Client: The target is an alcohol dehydrogenase from Actinomycetes, possibly just one domain of it: MDGRLCSKVGCAREAVATLTYDYGDQMAALGPLGAANHPHAHDLCAPHADRLSVPAGWLVVRHEALRA

The starting binder is an antibody Fv: VH: QVQLLESGGKLVKPGGSLRLSCAASGFSINTGRMIWIRQAPGKGLEWISYINPLVDTIIYADSLMGRFTISRDNAKNSLYLQMNSLRTEDTAVYYCARLEGWNLGDLLFETAEDHWGQGTLVTVSS VL: DIVMTQSPLSLPVTPGEPASISCRSSQSLLDDDGDSYLEWYLQKPGQSPQLLIYLASNRASGVPDRFSGSGSGTDFTLKISRVEAEDAGVYYCMQNLDSRHTFGGGTKVEIK

The two are predicted to dock like this:
């Protein structure tokens, strides 16, 4: 009963992806569930991953394993 | 400076096909959610399709069943709407938009805002 | 399909007076995260739509504080505390709980 939960406050869904970010470099990466407790990371359920938008001007790296 | 520019709208006959383009500048089309919306003359807004390339999600309005296809070209930083089997009811101004809902923005991202093109008119008439 | 119903269809308003627009959804827009996924848009004459309110009650960037959104679940309200001439246009509610971005039918606000 120990699946990782979505990081959005109040959400009880199981996470399916990890967003990592670096605001200094204006970069974000979305990939499979990563290492727990990374200081600039959020675990996202499928609905919240789908709602994700990054700011204009940011670079986004997407891990190939997350593709369908 | 974020900008979106739709193009390709013109007069076509019923049963015809047309591809609309949405050229983006100031952001990469891979950074988040984009939509196509249309507005028939004198009518309200109607959502057509949604794409989120971060998670490979593409969804279409049910009423358009299979006639329209959204796609993108990363090299041209452009979103496309391929429209087939056009009907007079498809006559509308077509908009593309990048919609910024909140997500994790309180920590990383800008406050929620939206960016729309000016629209391109498609007229389907015999 | 989530159906969005707005009222009134048309709303003539005297400048300086308040305005209130209602939106109802056929299903709850309240997600398990506690947020209601309801947005308000304004389309001024001859212009593209612009976002006013997201998640039912948050003003988008640059939106004046005379605009406020309220409600949760299925019943939502947009209020303009003091209508100005530039507020004329058609107001739409929109749900994006299921990414299908369904719009209401619109409320035309006219300055009279």
């Amino acid at each position: 009963m120990d699946g990782r939960l979505c990081s959005k406050v109040g959400c009880a869904r199981e996470a399916v992806a990890t967003l990592t970010y670096d605001y200094g470099d204006q970069m974000a990466a979305l990939g499979p569930l990563g290492a727990a407790n990374h200081p600039h990371a959020h675990d996202l359920c499928a609905p919240h991953a789908d709602r994700l938008s990054v700011p204009a001007g940011w670079l986004v790296v997407r891990h190939e394993a997350l593709r369908a | 400076q974020v900008q979106l520019l739709e193009s390709g709208g013109k007069l076509v006959k019923p049963g015809g096909s047309l591809r609309l383009s949405c050229a983006a500048s100031g952001f990469s089309i891979n950074t988040g959610r984009m939509i196509w919306i249309r507005q028939a003359p004198g009518k309200g807004l109607e959502w057509i399709s949604y794409i989120n390339p971060l998670v490979d999600t593409i969804i279409y309005a049910d009423s358009l069943m299979g006639r329209f296809t959204i796609s993108r070209d990363n090299a041209k930083n452009s979103l496309y709407l391929q429209m087939n089997s056009l009907r007079t009811e498809d006559t509308a101004v077509y908009y593309c938009a990048r919609l910024e809902g909140w997500n994790l923005g309180d920590l990383l991202f800008e406050t929620a805002e939206d960016h729309w093109g000016q629209g391109t008119l498609v007229t389907v008439s015999s | 399909d989530i159906v969005m119903t707005q009222s009134p269809l048309s709303l003539p308003v005297t400048p300086g007076e308040p305005a209130s627009i209602s939106c109802r959804s056929s299903q709850s827009l309240l997600d398990d995260d506690g947020d209601s996924y309801l947005e308000w848009y304004l389309q001024k004459p001859g212009q593209s739509p612009q976002l006013l309110i997201y998640l039912a009650s948050n003003r988008a960037s640059g939106v004046p504080d005379r605009f406020s959104g309220s409600g949760s679940g299925t019943d939502f309200t947009l209020k303009i505390s003091r209508v100005e001439a530039e507020d004329a246009g058609v107001y739409y509610c929109m749900q994006n709980l299921d990414s299908r971005h369904t719009f209401g039918g619109g409320t035309k606000v006219e300055i009279k």

What site does it cover?

Consultant: It centres on target residues His48 to Ala56, with Lys8, Arg13 and Arg62 meeting antibody aspartates. Binder residues carry HC or LC for heavy or light chain, unprefixed residues are the target's, and numbering is sequential along each chain. All structures and binding effects here are computed predictions, not measurements.

Client: What do HC Asn103→Gly, Leu104→Ser and Leu108→Val do in CDR-H3?

Consultant: Computed binding goes up, making this the working design. HC positions 103 and 104 give up packing against Leu52 and His42 respectively, while HC Val108 moves from Tyr21 and Trp58 to Leu19 and His42. Smaller side chains may let the loop resettle, but no substitution earns individual credit.

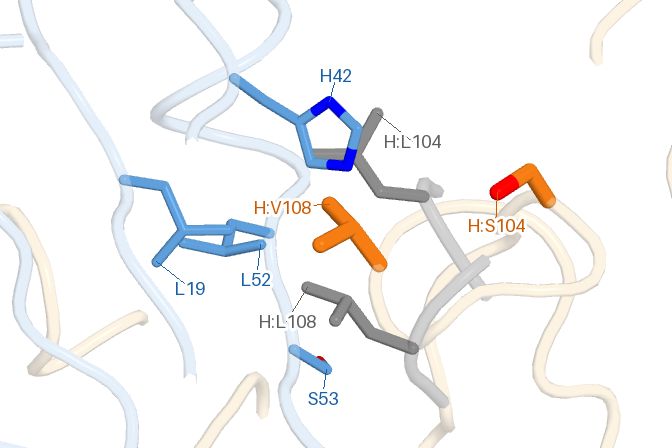
HC Leu108→Val and Leu104→Ser near Leu19, His42 and Leu52, with old side chains gray, new ones orange and target residues blue. Throughout, dashed lines are the polar contacts of just the one model drawn; the text goes by what most predictions agree on, which may be fewer bonds.

Client: And HC Gly101→Arg with HC Val108→Leu?

Consultant: This variant is predicted to bind more tightly and becomes the working design. Where glycine only grazed the target, HC Arg101 forms a backbone-to-backbone hydrogen bond with Ser53. The restored leucine lies against Ser7, Lys8, His42 and Leu52, perhaps filling space that valine cannot.

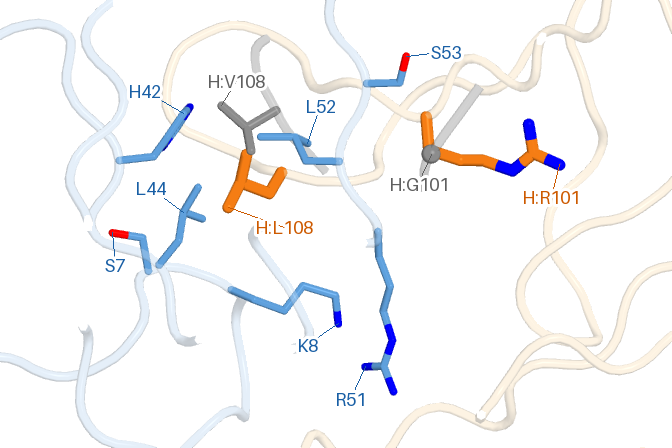
HC Val108→Leu and Gly101→Arg beside Lys8, His42, Leu52 and Ser53.

Client: How about HC Thr31→Ser with HC Arg101→Phe?

Consultant: Predicted affinity is much lower. In CDR-H1, HC Ser31 trades Val60 packing for a backbone bond with Val54. Phenylalanine keeps the Ser53 backbone bond, but HC Arg33 stops packing against Arg51 and Ser53. An aromatic ring may suit this polar spot poorly.

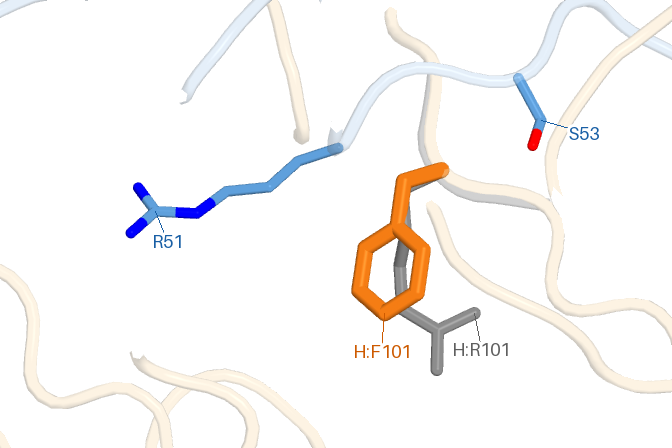
HC Arg101→Phe beside Arg51 and Ser53.

Client: What happens with LC Asp33→Glu and LC Tyr37→Asp in CDR-L1?

Consultant: Computed binding drops sharply, with no reliable pose to inspect. In the working design, the aspartate pairs with Lys8, and the tyrosine hydrogen-bonds to His48 and Arg51. Acidic replacements may offer a suitable charge at an unsuitable reach.

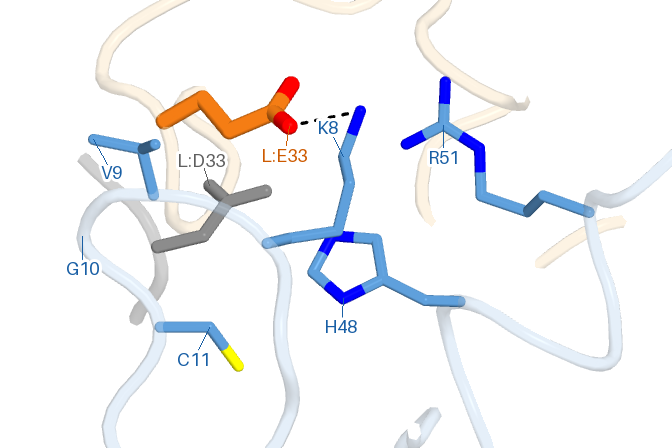
LC Asp33→Glu among Lys8, Cys11, His48 and Arg51.

Client: And HC Glu100→Ile with HC Arg101→Tyr?

Consultant: The pair is predicted to diminish binding greatly. The glutamate rested against Val54 and Pro55 and hydrogen-bonded to the Ala56 backbone, a bond isoleucine's side chain cannot make. Tyrosine loses the Ser53 backbone bond, leaving both new residues only brushing the target.

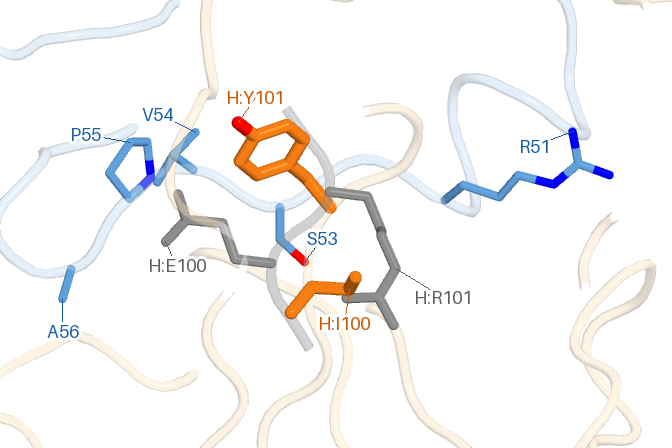
HC Glu100→Ile and Arg101→Tyr along Ser53, Val54, Pro55 and Ala56.

Client: What of HC Asn52→Lys, Arg98→Tyr and Phe109→Asn?

Consultant: That variant is far less likely to bind, by the model, and its placement is uncertain. HC Asn52 bonded to Asp50, HC Arg98 bonded to the Val54 backbone, and HC Phe109 sat against Lys8, His48, Arg51 and Leu52. Disturbing any of them could be responsible.

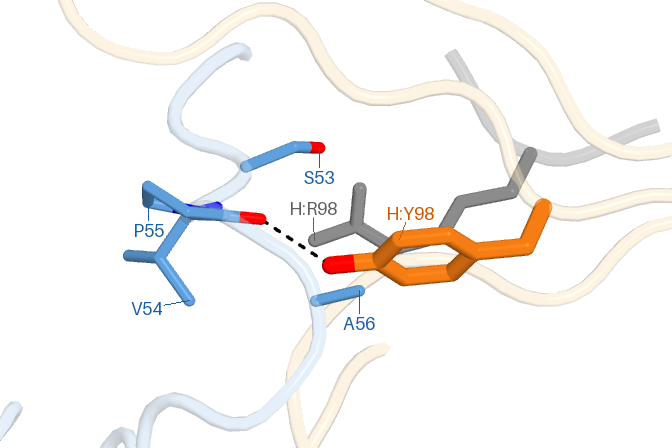
HC Arg98→Tyr near Val54, Pro55 and Ala56.

Client: Suppose HC Arg98→Ser accompanies LC Asp33→Glu?

Consultant: Predicted affinity is far lower. Serine, apparently too short, loses arginine's contacts with Val54 and Ala56. The longer LC Glu33 pairs with Arg13 instead of Lys8, while LC Asp31 loses its salt bridges to Arg13 and Arg51, suggesting that the acids compete.

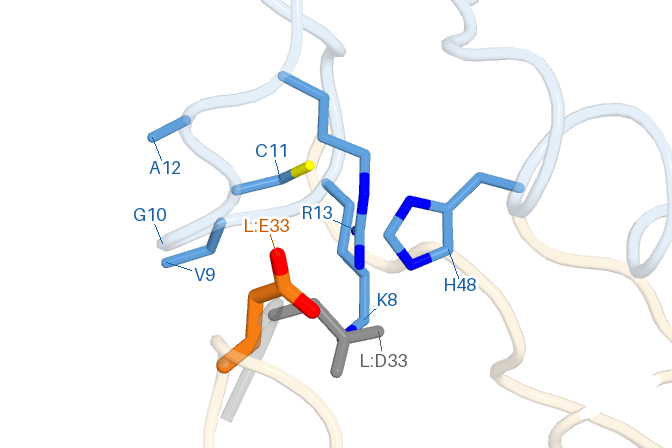
LC Asp33→Glu near Lys8, Gly10, Cys11 and Arg13.

Client: What about HC Arg33→Asp with HC Gly105→Ile?

Consultant: Computed binding goes down steeply, and no dependable structure emerges. The arginine bonded to the backbone of Asp50 and Arg51, and an aspartate there might be repelled by Asp50. Bulky isoleucine could also disturb the backbone bond that glycine made to Tyr21.

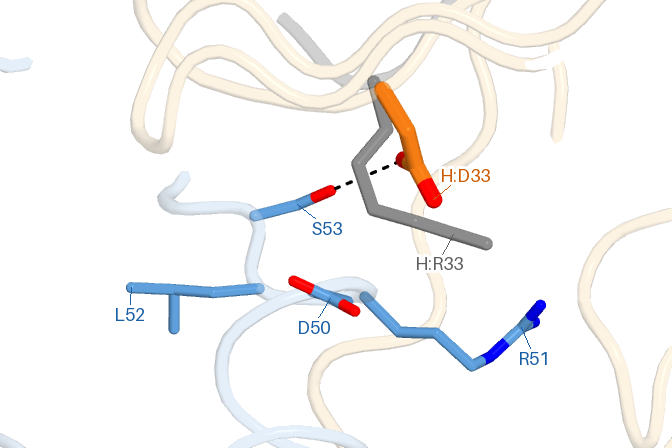
HC Arg33→Asp facing Asp50, Arg51 and Ser53.

Client: And HC Asn52→Phe, Leu54→Phe and Gly105→Lys?

Consultant: This variant is predicted to bind much more weakly, with its contacts unresolved. In CDR-H2, phenylalanine cannot reproduce the asparagine's hydrogen bonding to Asp50, and a ring may crowd the leucine's place against Leu30, Val60 and Arg62. The glycine bonded to Tyr21 is again replaced.

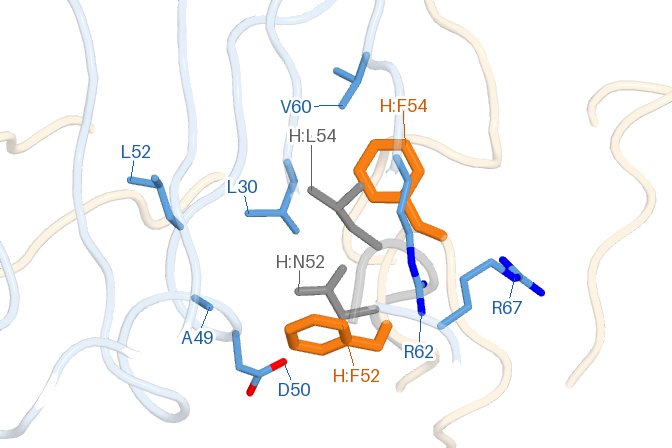
HC Leu54→Phe and Asn52→Phe near Leu30, Asp50, Val60 and Arg62.

Client: How do HC Arg33→Tyr, HC Arg101→Asp and LC Asp35→Glu fare?

Consultant: By the model, binding is much less likely. The arginines held the backbone around Asp50, Arg51 and Ser53, and the aspartate paired with Lys8. Without a trustworthy pose, the cause stays open.

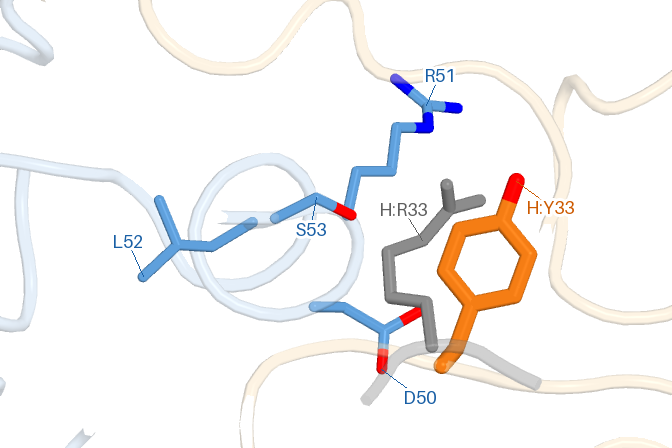
HC Arg33→Tyr beside Asp50, Arg51 and Ser53.

Client: What follows from HC Val55→Pro with HC Arg101→Phe?

Consultant: Computed binding falls a long way, and the geometry is unclear. The valine lay against Ala49 and Asp50, and proline might distort its loop. Phenylalanine again replaces the arginine beside Ser53, which casts suspicion on it without isolating it.

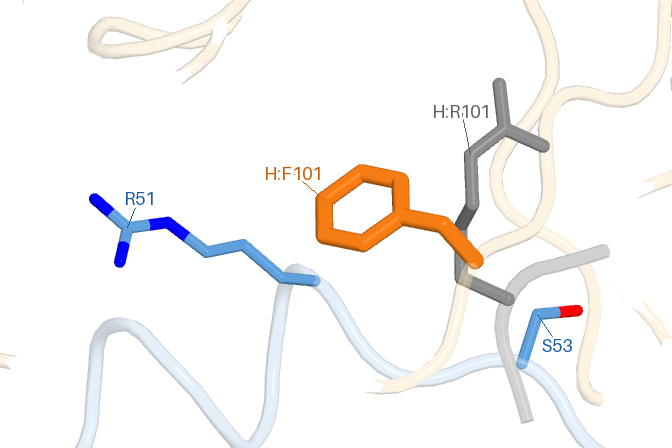
HC Arg101→Phe overlaid near Arg51 and Ser53.

Client: And HC Phe27→Glu, HC Glu100→Pro and LC Ser99→Tyr?

Consultant: Together they are predicted to diminish binding severely, leaving no credible pose. Both original HC residues contacted Ala56, and the serine hydrogen-bonded to Asp50. Lost packing, a constrained backbone or tyrosine's bulk could each contribute.

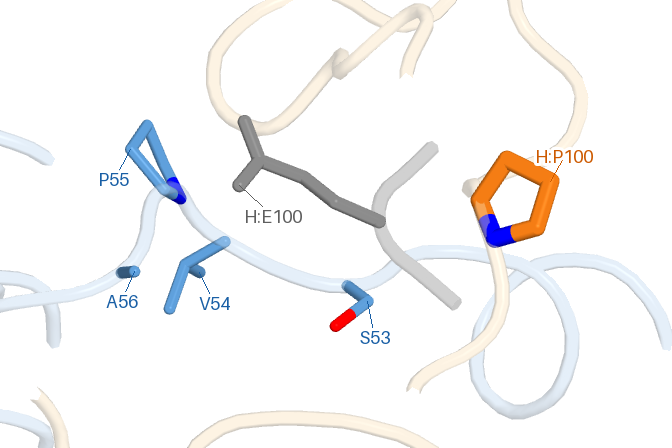
HC Glu100→Pro beside Val54, Pro55 and Ala56.

Client: What about HC Gly105→Asn with HC Leu108→Val?

Consultant: Predicted affinity is lower. Asparagine loses the Tyr21 bond, and valine merely skims Lys8 where leucine also reached Ser7, His42 and Leu52. Valine belonged to an earlier gain, so its effect may depend on the surrounding loop, or the asparagine may carry the cost.

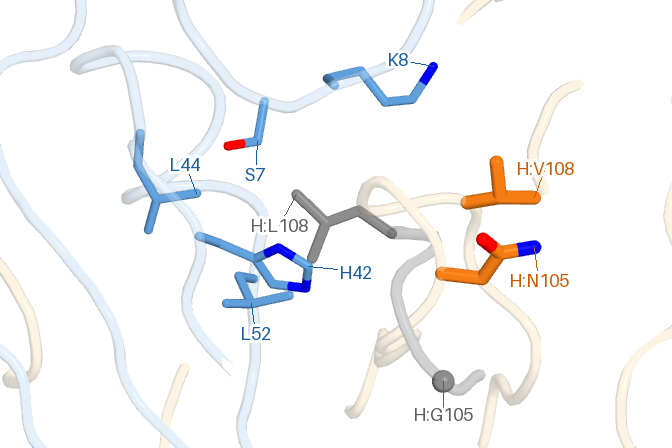
HC Leu108→Val and Gly105→Asn with Lys8, His42 and Leu52.

Client: And HC Thr31→Ser with HC Leu99→Glu?

Consultant: These are predicted to boost binding, and both enter the working design. HC Ser31 again swaps Val60 packing for the Val54 backbone bond. HC Glu99 keeps leucine's backbone bond to Ser53, so its direct contacts explain little, but HC Arg33 gains a salt bridge with Asp50. Serine's presence here suggests that HC Phe101 drove their earlier joint loss.

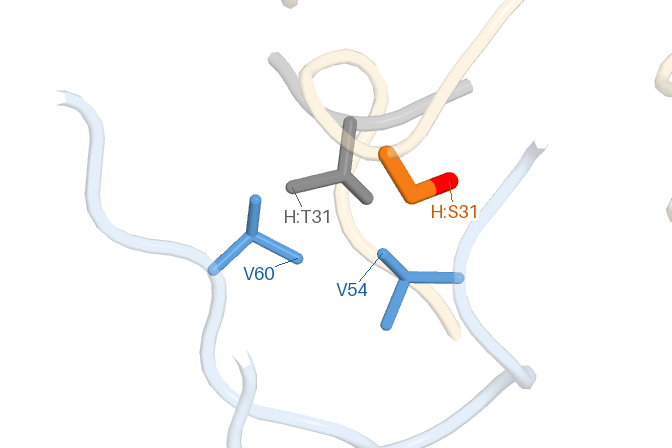
HC Thr31→Ser near Val54 and Val60.

Client: What do HC Gly32→Lys and HC Arg98→Ser do?

Consultant: The variant is predicted to bind more weakly. Lysine bonds to the Val54 backbone, whereas glycine hardly met the target. However, HC Ser98 loses arginine's hold on Val54 and Ala56, and HC Ser31 loses its Val54 bond, so the lysine apparently cannot compensate.

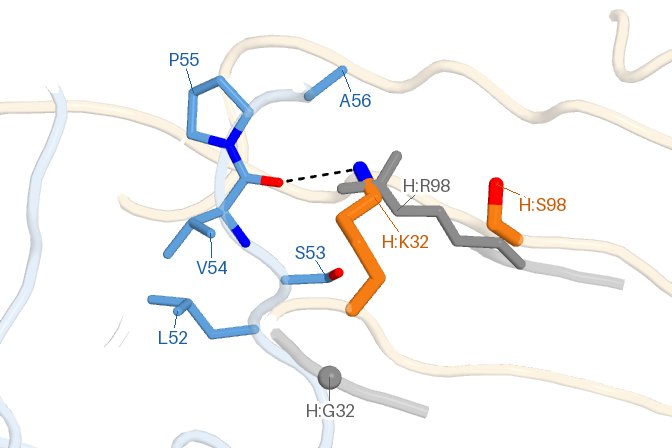
HC Gly32→Lys and Arg98→Ser along Ser53, Val54 and Ala56.

Client: How about HC Leu54→Gly, HC Val55→Ile and LC Tyr37→Trp?

Consultant: Computed binding goes down heavily, with no convincing arrangement. Glycine removes the side chain that met Leu30, isoleucine may crowd Ala49 and Asp50, and tryptophan lacks the hydroxyl that probably served His48 and Arg51.

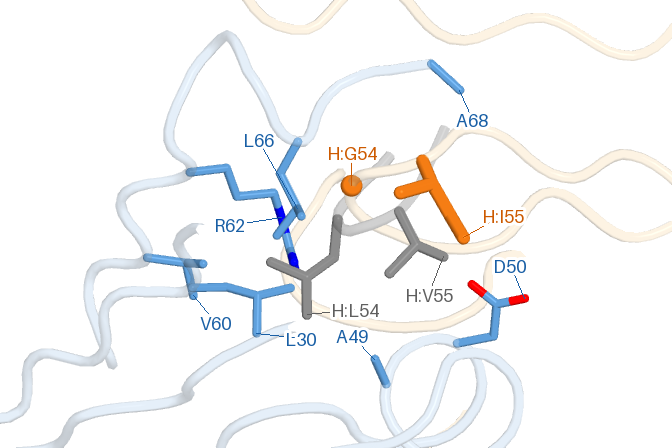
HC Val55→Ile and Leu54→Gly near Leu30, Ala49, Asp50 and Arg62.

Client: Which design comes out best overall?

Consultant: The one carrying HC Thr31→Ser, Leu99→Glu, Gly101→Arg, Asn103→Gly and Leu104→Ser, whose predicted affinity is far higher than the starting binder's: VH: QVQLLESGGKLVKPGGSLRLSCAASGFSINSGRMIWIRQAPGKGLEWISYINPLVDTIIYADSLMGRFTISRDNAKNSLYLQMNSLRTEDTAVYYCAREERWGSGDLLFETAEDHWGQGTLVTVSS VL: DIVMTQSPLSLPVTPGEPASISCRSSQSLLDDDGDSYLEWYLQKPGQSPQLLIYLASNRASGVPDRFSGSGSGTDFTLKISRVEAEDAGVYYCMQNLDSRHTFGGGTKVEIK

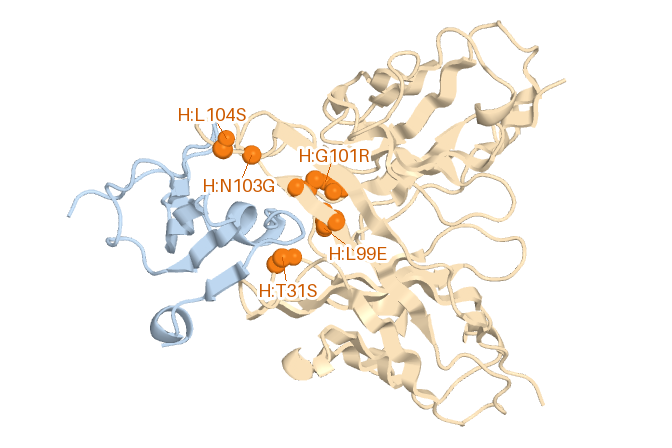
The final complex, with the target pale blue, the binder pale orange and side chains that differ from the start as orange spheres.

Client: So what does this target want from a binder?

Consultant: The predictions favor hydrogen bonding along the target backbone from Ser53 to Gly57, supplied by HC Gly26, Ser31, Arg98, Glu100 and Arg101. Around the target's Asp50 they favor polar partners, namely HC Arg33, Tyr50 and Asn52. Short acids suit the basic patches: LC Asp31, Asp33 and Asp35 serve the target's Lys8, Arg13 and Arg51, with LC Tyr37 alongside, while HC Asp56 meets Arg62.

For packing, they favor large hydrophobic side chains at HC Trp102, Leu108 and Phe109 around the target's Leu52, with small residues at HC 103 to 105 and medium aliphatic ones at HC 54 and 55. They argue against replacing the arginines at HC 33, 98 and 101, enlarging HC Gly105, lengthening LC Asp33 or exchanging LC Tyr37. Because every variant combines substitutions, these single-position preferences remain inferences.